Student: The target is a DUF86 domain-containing protein from Sulfobacillus: MMARPRAYLEQILQSLDRIASYAADGSRAFFESPLLQDGIVHNLELIGASVKELPADLLAGYPDIPWSSIARMRDRLAHHYLGLDLELVWEVVGHDLPPLKDAVVAMLRTMGQVPE

The starting binder is an antibody Fv, numbered sequentially along each chain: VH: EVKLHQSGAELVNPGASVKISCKAPGYTFTSYYMEWVKQRPGHGLEWIGEIYPGDGDTNYNEKFKDKATFTADTSSNTAYMQLSSLTSDDSAVYYCAKDDFDYWGQGTTVTVSS VL: DIELTQSPSSMYASLGERVTITCKASQDISRYLNWFQQKPGKSPKTLIYHASFLEDGVPSRFSGSGSGQDYSLIISSLEFEDMGIYYCLQEKTLPPTFGGGTKLELK

The predicted pose of the binder on its target:
Amino acid sequence: MMARPRAYLEQILQSLDRIASYAADGSRAFFESPLLQDGIVHNLELIGASVKELPADLLAGYPDIPWSSIARMRDRLAHHYLGLDLELVWEVVGHDLPPLKDAVVAMLRTMGQVPE
Amino acid sequence: EVKLHQSGAELVNPGASVKISCKAPGYTFTSYYMEWVKQRPGHGLEWIGEIYPGDGDTNYNEKFKDKATFTADTSSNTAYMQLSSLTSDDSAVYYCAKDDFDYWGQGTTVTVSS
Amino acid sequence: DIELTQSPSSMYASLGERVTITCKASQDISRYLNWFQQKPGKSPKTLIYHASFLEDGVPSRFSGSGSGQDYSLIISSLEFEDMGIYYCLQEKTLPPTFGGGTKLELK
Repeated sequence: MMARPRAYLEQILQSLDRIASYAADGSRAFFESPLLQDGIVHNLELIGASVKELPADLLAGYPDIPWSSIARMRDRLAHHYLGLDLELVWEVVGHDLPPLKDAVVAMLRTMGQVPE
Repeated sequence: EVKLHQSGAELVNPGASVKISCKAPGYTFTSYYMEWVKQRPGHGLEWIGEIYPGDGDTNYNEKFKDKATFTADTSSNTAYMQLSSLTSDDSAVYYCAKDDFDYWGQGTTVTVSS
Repeated sequence: DIELTQSPSSMYASLGERVTITCKASQDISRYLNWFQQKPGKSPKTLIYHASFLEDGVPSRFSGSGSGQDYSLIISSLEFEDMGIYYCLQEKTLPPTFGGGTKLELK
């Protein structure tokens, strides 16, 4: 069955939308709330796991996206081993996720999943 | 404390193989990629590839895919790189490094005799 | 492969001077750039990760900046122990690639 890339892309889009919702009140709210932190980090890990399952030829069409780094999101977020690097988490949310969402939406459009 | 310890220097003949070890105590070995890097005098640093010890997944630099083979032994927390069909161009210092390159081994010098 | 061009390839500086080393990528690397120091006979040591984050245990005189294709490592006041070779590395796209290095020598 070749429906698995679409399912992973839909999961990535859902996780991106959840992160946007959790981040909506800005960085101060994020740094003060373990609940928002856990919610964002969980969804970043889900995005990484889903990207790891995407076929390489699909990813090759969007070379501006740091696919390798996104696939390793859990490891990257725990850079210092002893805990989460929350400043890096916030950096990723602000800088890496908007271009990723644009790419995922474009991929789904070519598969007929996202309304135009 | 993360400390990567590599096997000792190797003097080998052309055409032979060598296997370099990298012991990786101090973190969950199966949860991070292990990176391999080559440094020749005056030639800087080149990424050879990586292995994820948790599932054995590997990525090789195309330049080295027919030269290097990665393995990992999760019972001893040790990663290995085998270099085959050695030539003088393979004489270098070889490093292992933990994912993100935040910790490096001390290096293993391989010298291929002429 | 993404090419990283470091400038200068070597330089002389006096103790206490501000030193700037640059790394230019052949395409956008979105701040997926690390800086390393290598002293003679030693393995590389990470200084900066993700363009501007200081690695644990690295003196605060080191800092990193940049975005897109252009990145800098800055030593605010050079100390004797800062002599060595500095490398940048991009991790945005496989294969990760290193810059050619910048040798920093005492003037």

Where does it sit?

Tutor: On a largely helical, charged surface including target K52, R72, D75, R76 and E91, plus loop residues such as P66 and H79. All structures and effects here come from computed models, not measurements.

Student: VH Y33, in CDR-H1, packs on target R72. True or false: Y33I would cost predicted binding.

Tutor: True, heavily. The model no longer places the antibody reliably. Isoleucine probably cannot replace a flat ring against arginine.

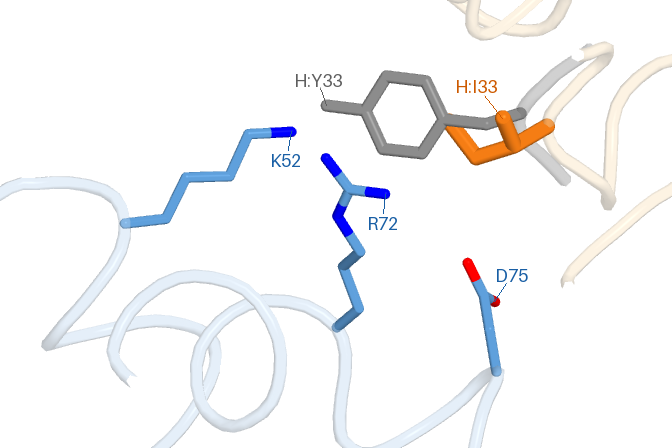
VH Y33I overlaid on the earlier pose near target K52, R72 and D75, with the old side chain gray, the new orange and the target blue. Only one of the repeated predictions is pictured each time, with dashes for its possible hydrogen bonds; the text counts only contacts that most of the models share.

Student: Is VH Y33R, at that same contact with target R72, predicted to bind less well than the working design?

Tutor: Yes, predicted binding is far weaker, again with an uncertain pose. The ring is gone, and the positive charge may also repel R72.

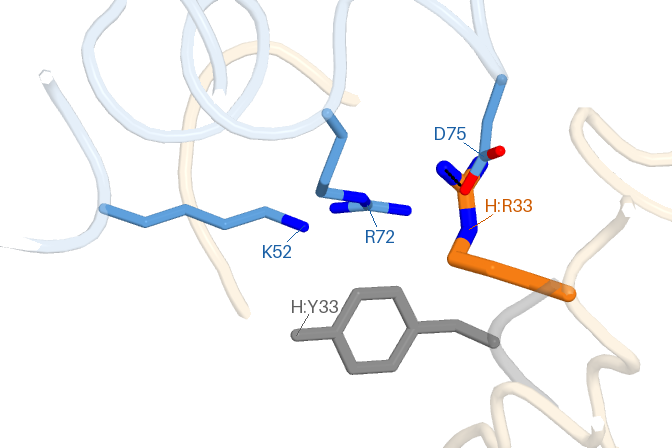
VH Y33R near target K52, R72 and D75.

Student: VH Y27, in CDR-H1, only grazes target Y81. Does Y27I lose or gain predicted affinity?

Tutor: Neither, by prediction. Isoleucine makes no lasting contact, but there was apparently little to lose.

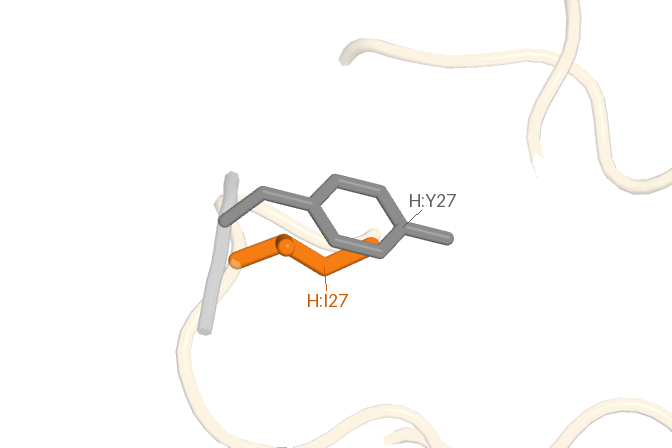
VH Y27I, with no target residue close enough to draw.

Student: How does VL Y49F/F53Y/E91R compare with the working design? Framework Y49 touches target H79 and hydrogen-bonds to D85, F53 in CDR-L2 packs on target E87 and L88, and the backbone of E91 in CDR-L3 bonds to target S69.

Tutor: It falls far short in the model, with no dependable pose. The lost hydroxyl or the reversed charge could be responsible, but neither is isolated.

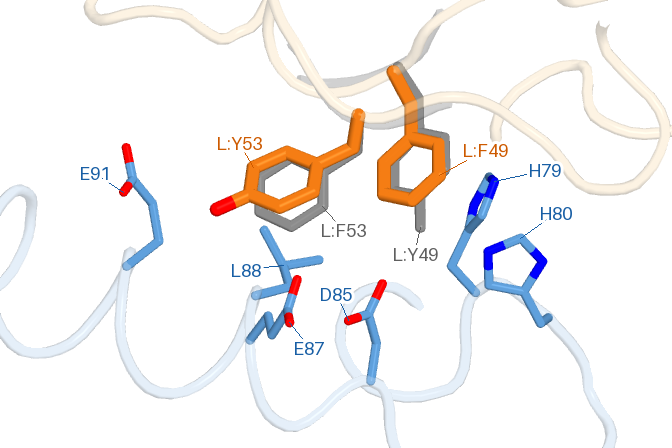
VL Y49F and F53Y overlaid on the earlier pose near target H79, D85, E87 and L88.

Student: VL K92, in CDR-L3, bonds to target D64's backbone and packs on P66. What is the expected effect of K92F?

Tutor: It is expected to enhance binding, so it enters the working design. Phenylalanine packs on both residues, and VL L94 gains contact with target S68. A ring against proline plausibly outweighs the lost hydrogen bond.

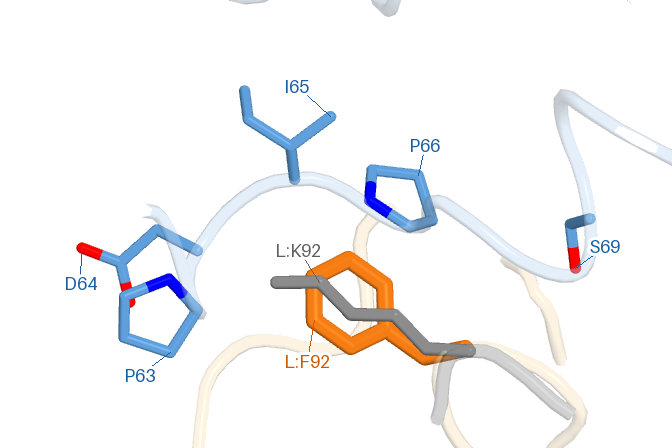
VL K92F near target D64 and P66.

Student: VH D102, in CDR-H3, now just brushes target H79. True or false: D102F would cost predicted binding.

Tutor: False; predicted binding improves, and it is kept. Phenylalanine packs on H79, while VH Y32 gains target R74 and VH Y33 gains target D75. Trading a charge for a ring may seat VH more closely.

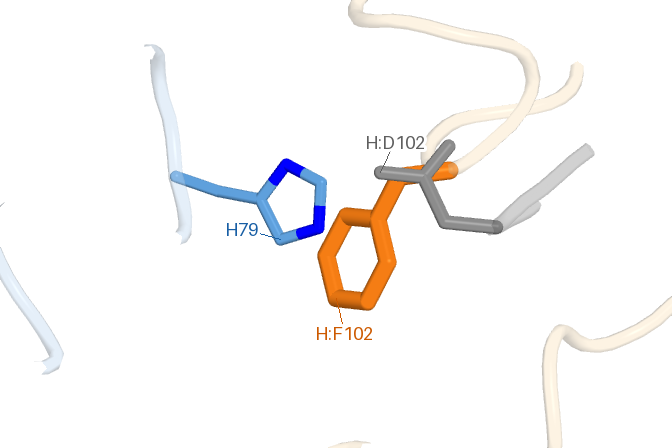
VH D102F beside target H79.

Student: VL R31, in CDR-L1, forms a salt bridge with target E91. VL F92 packs on target D64 and P66, its backbone bonding to S68. Would R31A/F92I be expected to bind less well?

Tutor: Yes, it is predicted to bind less well. Alanine loses the bridge, and isoleucine keeps P66 and S68 but misses D64. Either loss could matter.

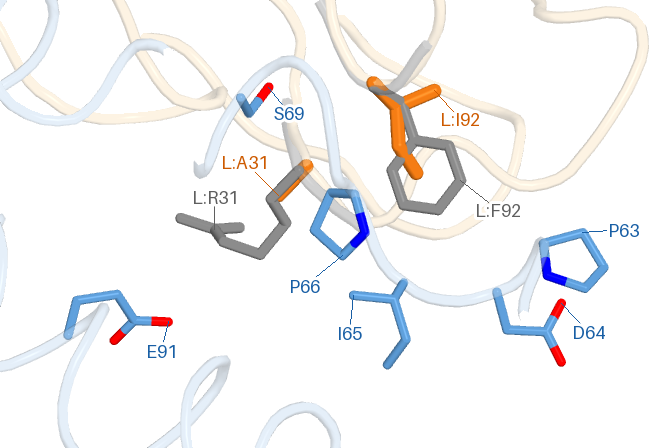
VL R31A/F92I near target D64, P66 and E91.

Student: VL Y32, in CDR-L1, packs on target P66, S69, R76 and D96, hydrogen-bonding to D96. Does Y32K lose or gain predicted affinity?

Tutor: It loses predicted affinity. Lysine forms a salt bridge with D96 but sits near positive R76, and VL E91's bond to target S69 disappears. A neutral ring seems better between opposite charges.

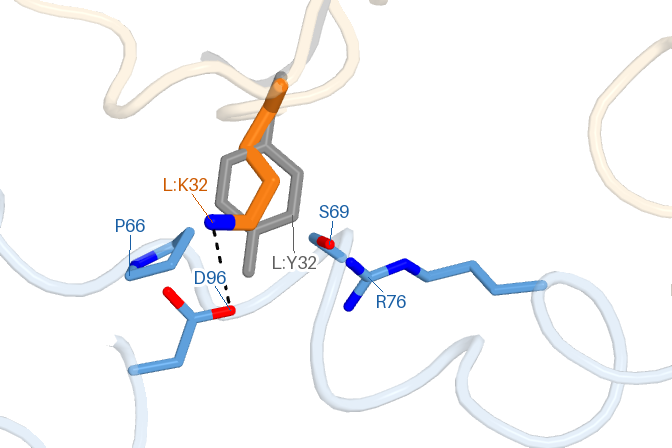
VL Y32K among target P66, S69, R76 and D96.

Student: VL E55, in CDR-L2, hydrogen-bonds to target H79. How does E55Y compare?

Tutor: It closely matches the working design in the model and is not adopted. Tyrosine hardly reaches H79, suggesting that bond is dispensable.

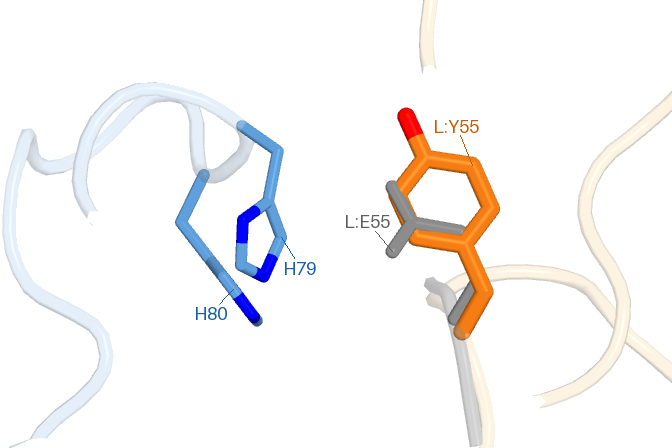
VL E55Y near target H79 and H80.

Student: What is expected of VL R31Y/F53H? R31 pairs with target E91, and F53 rests on target E87 and L88.

Tutor: Stronger binding is expected, and both are carried forward. Tyrosine packs on target H95. Histidine keeps the old packing and adds hydrogen bonds to target D85 and E91, though VL H50 loses contact with that glutamate. A polar ring plausibly suits this acidic patch, but the credit belongs to the pair.

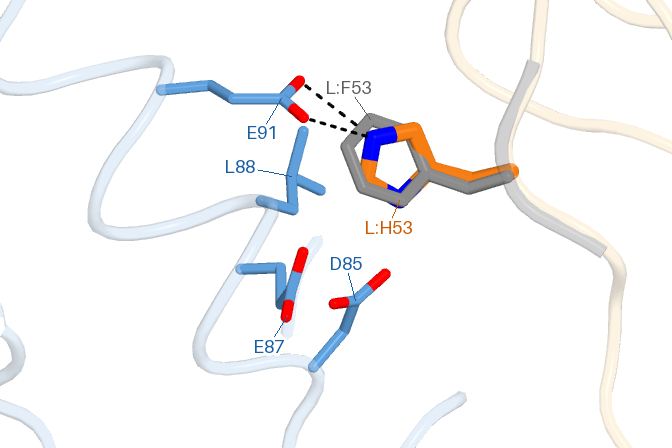
VL F53H among target D85, E87, L88 and E91.

Student: VH D99, in CDR-H3, packs on target H79 and bonds to it through the backbone. True or false: D99G would cost predicted binding.

Tutor: True, predicted binding drops. Glycine only skims target D75, and new H79 contacts from VH Y103 and VL Y49 do not compensate. Glycine may make the loop too flexible.

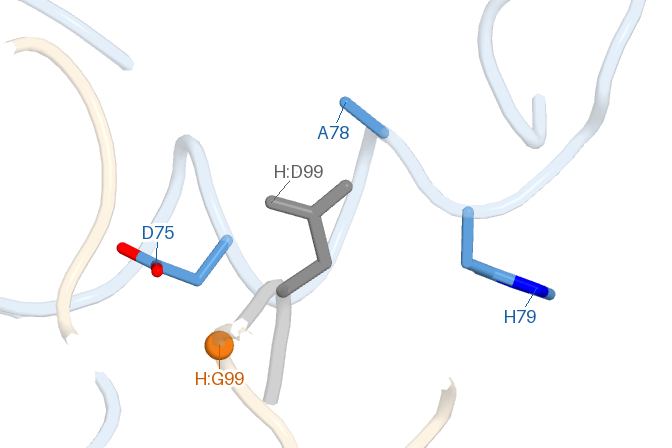
VH D99G near target D75, A78 and H79.

Student: Would VH P53L/D99G be expected to bind less well? P53, in CDR-H2, has no stable target contact, while D99 holds target H79.

Tutor: Yes, that is the prediction. Leucine finds no partner, and VH Y32 loses target R74, D75 and A78. D99G already hurts alone, so leucine's role is unclear.

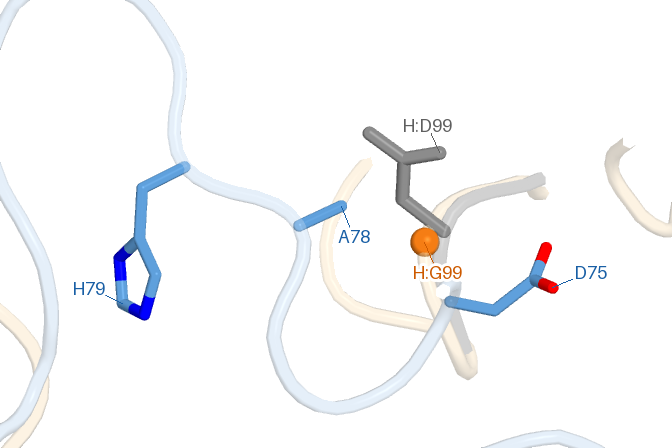
VH D99G, from the double mutant, near target D75, A78 and H79.

Student: Does VH Y32V/F102P with VL Y49G lose or gain predicted affinity? VH Y32, in CDR-H1, covers target R74, D75 and A78; VH F102 touches target H79; VL Y49 contacts target H80, D85 and L88.

Tutor: It loses a great deal in the model. Proline still touches H79, but valine and glycine lose their contacts, and VH Y33 lets go of target D75. Removing three aromatic rings probably strips too much packing, despite new salt bridges to target R72.

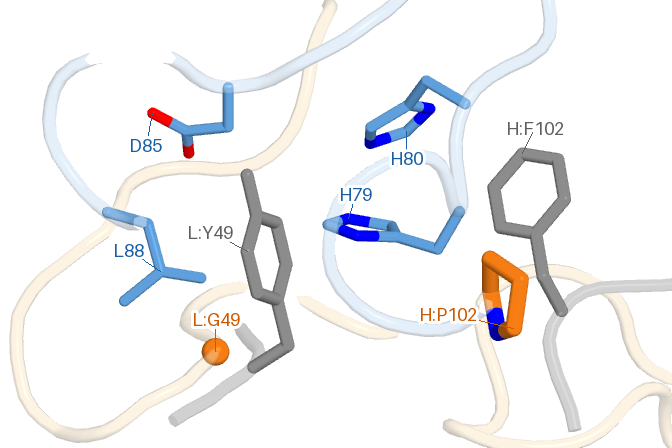
VL Y49G and VH F102P near target H79, H80, D85 and L88.

Student: How does VH S31D with VL T93R/P96M compare? S31, in CDR-H1, grazes target R74. In CDR-L3, T93 grazes target S68 and P96 has no steady contact.

Tutor: It is predicted to outperform the working design and replaces it. Aspartate still only grazes R74, but arginine packs on target P63 and bonds to its backbone, and methionine packs on target R72. VL H50's bond to target R76 is lost. The longer side chains likely help by extending the interface, though none is tested alone.

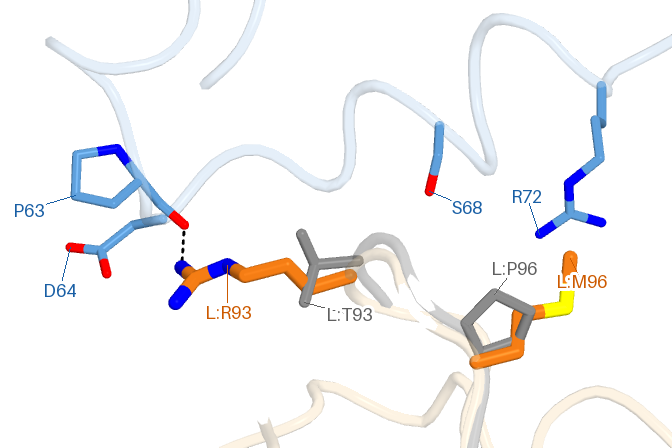
VL T93R/P96M near target P63, S68 and R72.

Student: What is the expected effect of VL F92A, where the ring lies on target D64 and P66?

Tutor: It is expected to diminish binding sharply. Alanine scarcely touches the surface, and VL R93 stops packing on target P63. This supports a need for bulk here.

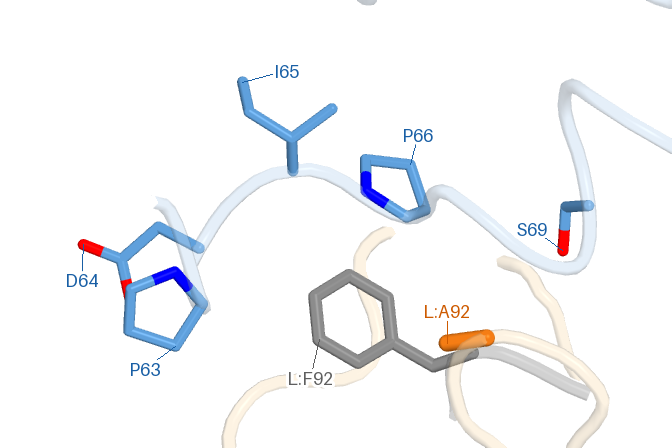
VL F92A near target P63, D64 and P66.

Student: VL S30, in CDR-L1, brushes target H95, and VL M96 packs on target R72. True or false: S30D/M96F would cost predicted binding.

Tutor: False; predicted binding is about the same, and the working design stays. Aspartate bonds to H95 but approaches negative target D96, while phenylalanine packs on target S68 and R72. Gains and repulsion may cancel.

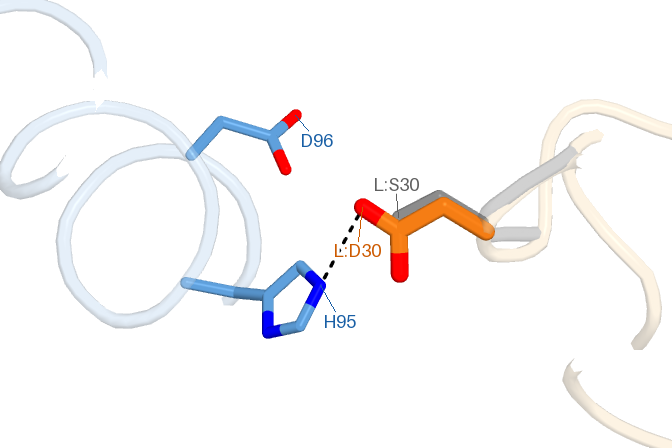
VL S30D near target H95 and D96.

Student: VH D100, in CDR-H3, forms a salt bridge with target R72 and packs on R76. Is D100E predicted to bind less well?

Tutor: Yes, the modelled binding is weaker. Glutamate packs on target R72, D75 and R76 but loses the bridge. The extra carbon probably misplaces the charge.

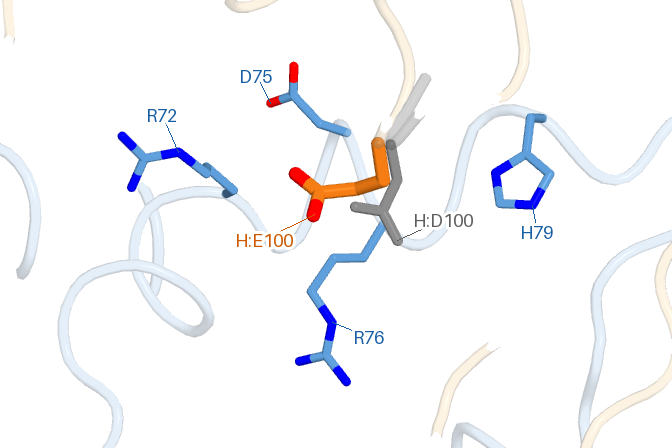
VH D100E among target R72, D75, R76 and H79.

Student: Does VH Y33E with VL Y49Q/E91Y lose or gain predicted affinity? VH Y33 contacts target K52, R72 and D75; VL Y49 contacts target H79, D85 and L88; VL E91 bonds to target S69 and pairs with R72.

Tutor: A large loss is predicted, and no trustworthy pose emerges. That fits the earlier losses at VH Y33, though all three replacements may contribute.

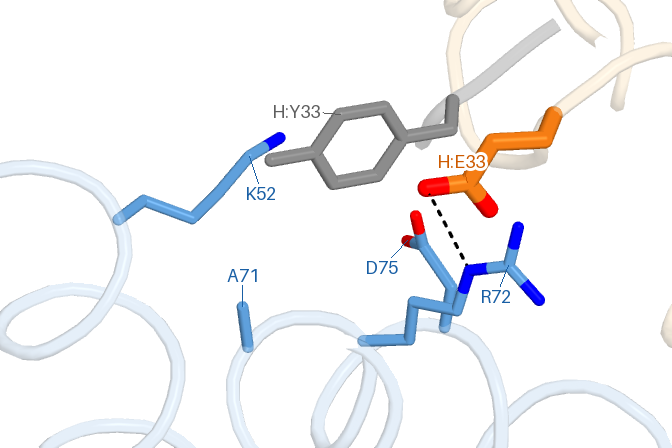
VH Y33E near target K52, R72 and D75.

Student: Which design is best overall?

Tutor: The one with VH S31D/D102F and VL R31Y/F53H/K92F/T93R/P96M, predicted to bind far better than the start, with a confidently modelled interface: VH: EVKLHQSGAELVNPGASVKISCKAPGYTFTDYYMEWVKQRPGHGLEWIGEIYPGDGDTNYNEKFKDKATFTADTSSNTAYMQLSSLTSDDSAVYYCAKDDFFYWGQGTTVTVSS VL: DIELTQSPSSMYASLGERVTITCKASQDISYYLNWFQQKPGKSPKTLIYHASHLEDGVPSRFSGSGSGQDYSLIISSLEFEDMGIYYCLQEFRLPMTFGGGTKLELK

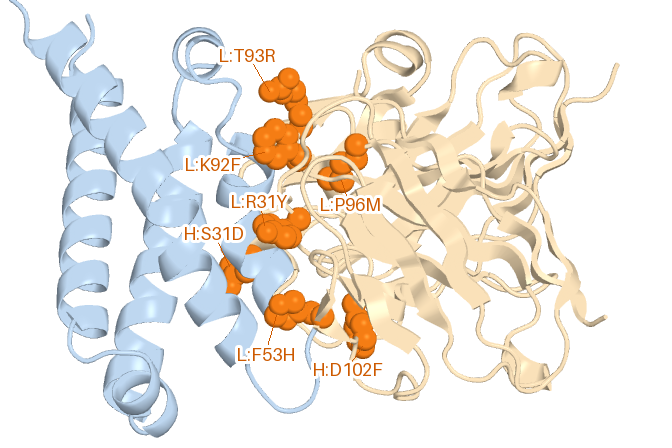
The final complex, with the target pale blue, the binder pale orange and changed side chains as orange spheres.

Student: So what does this target want?

Tutor: The predictions favor aromatic packing combined with well-placed acids. Target R72 is central, met by VH Y33's ring, VL M96 and the acids VH E50, VH D100 and VL E91. VH D55 and D57 pair with target K52. The surface around target P66 favors tyrosine at VL 32 and phenylalanine at VL 92. Phenylalanine also helps at VH 102, although its contact with target H79 is not prominent in the final model.

With less certainty, since they only changed in groups, the predictions favor tyrosines at VH 32, VL 31 and VL 49, histidine at VL 53 near target D85 and E91, and arginine at VL 93 reaching target P63.

They disfavor replacing VH Y33, shrinking VL F92, putting lysine at VL 32 or glycine at VH 99, and lengthening VH D100, even with its charge preserved.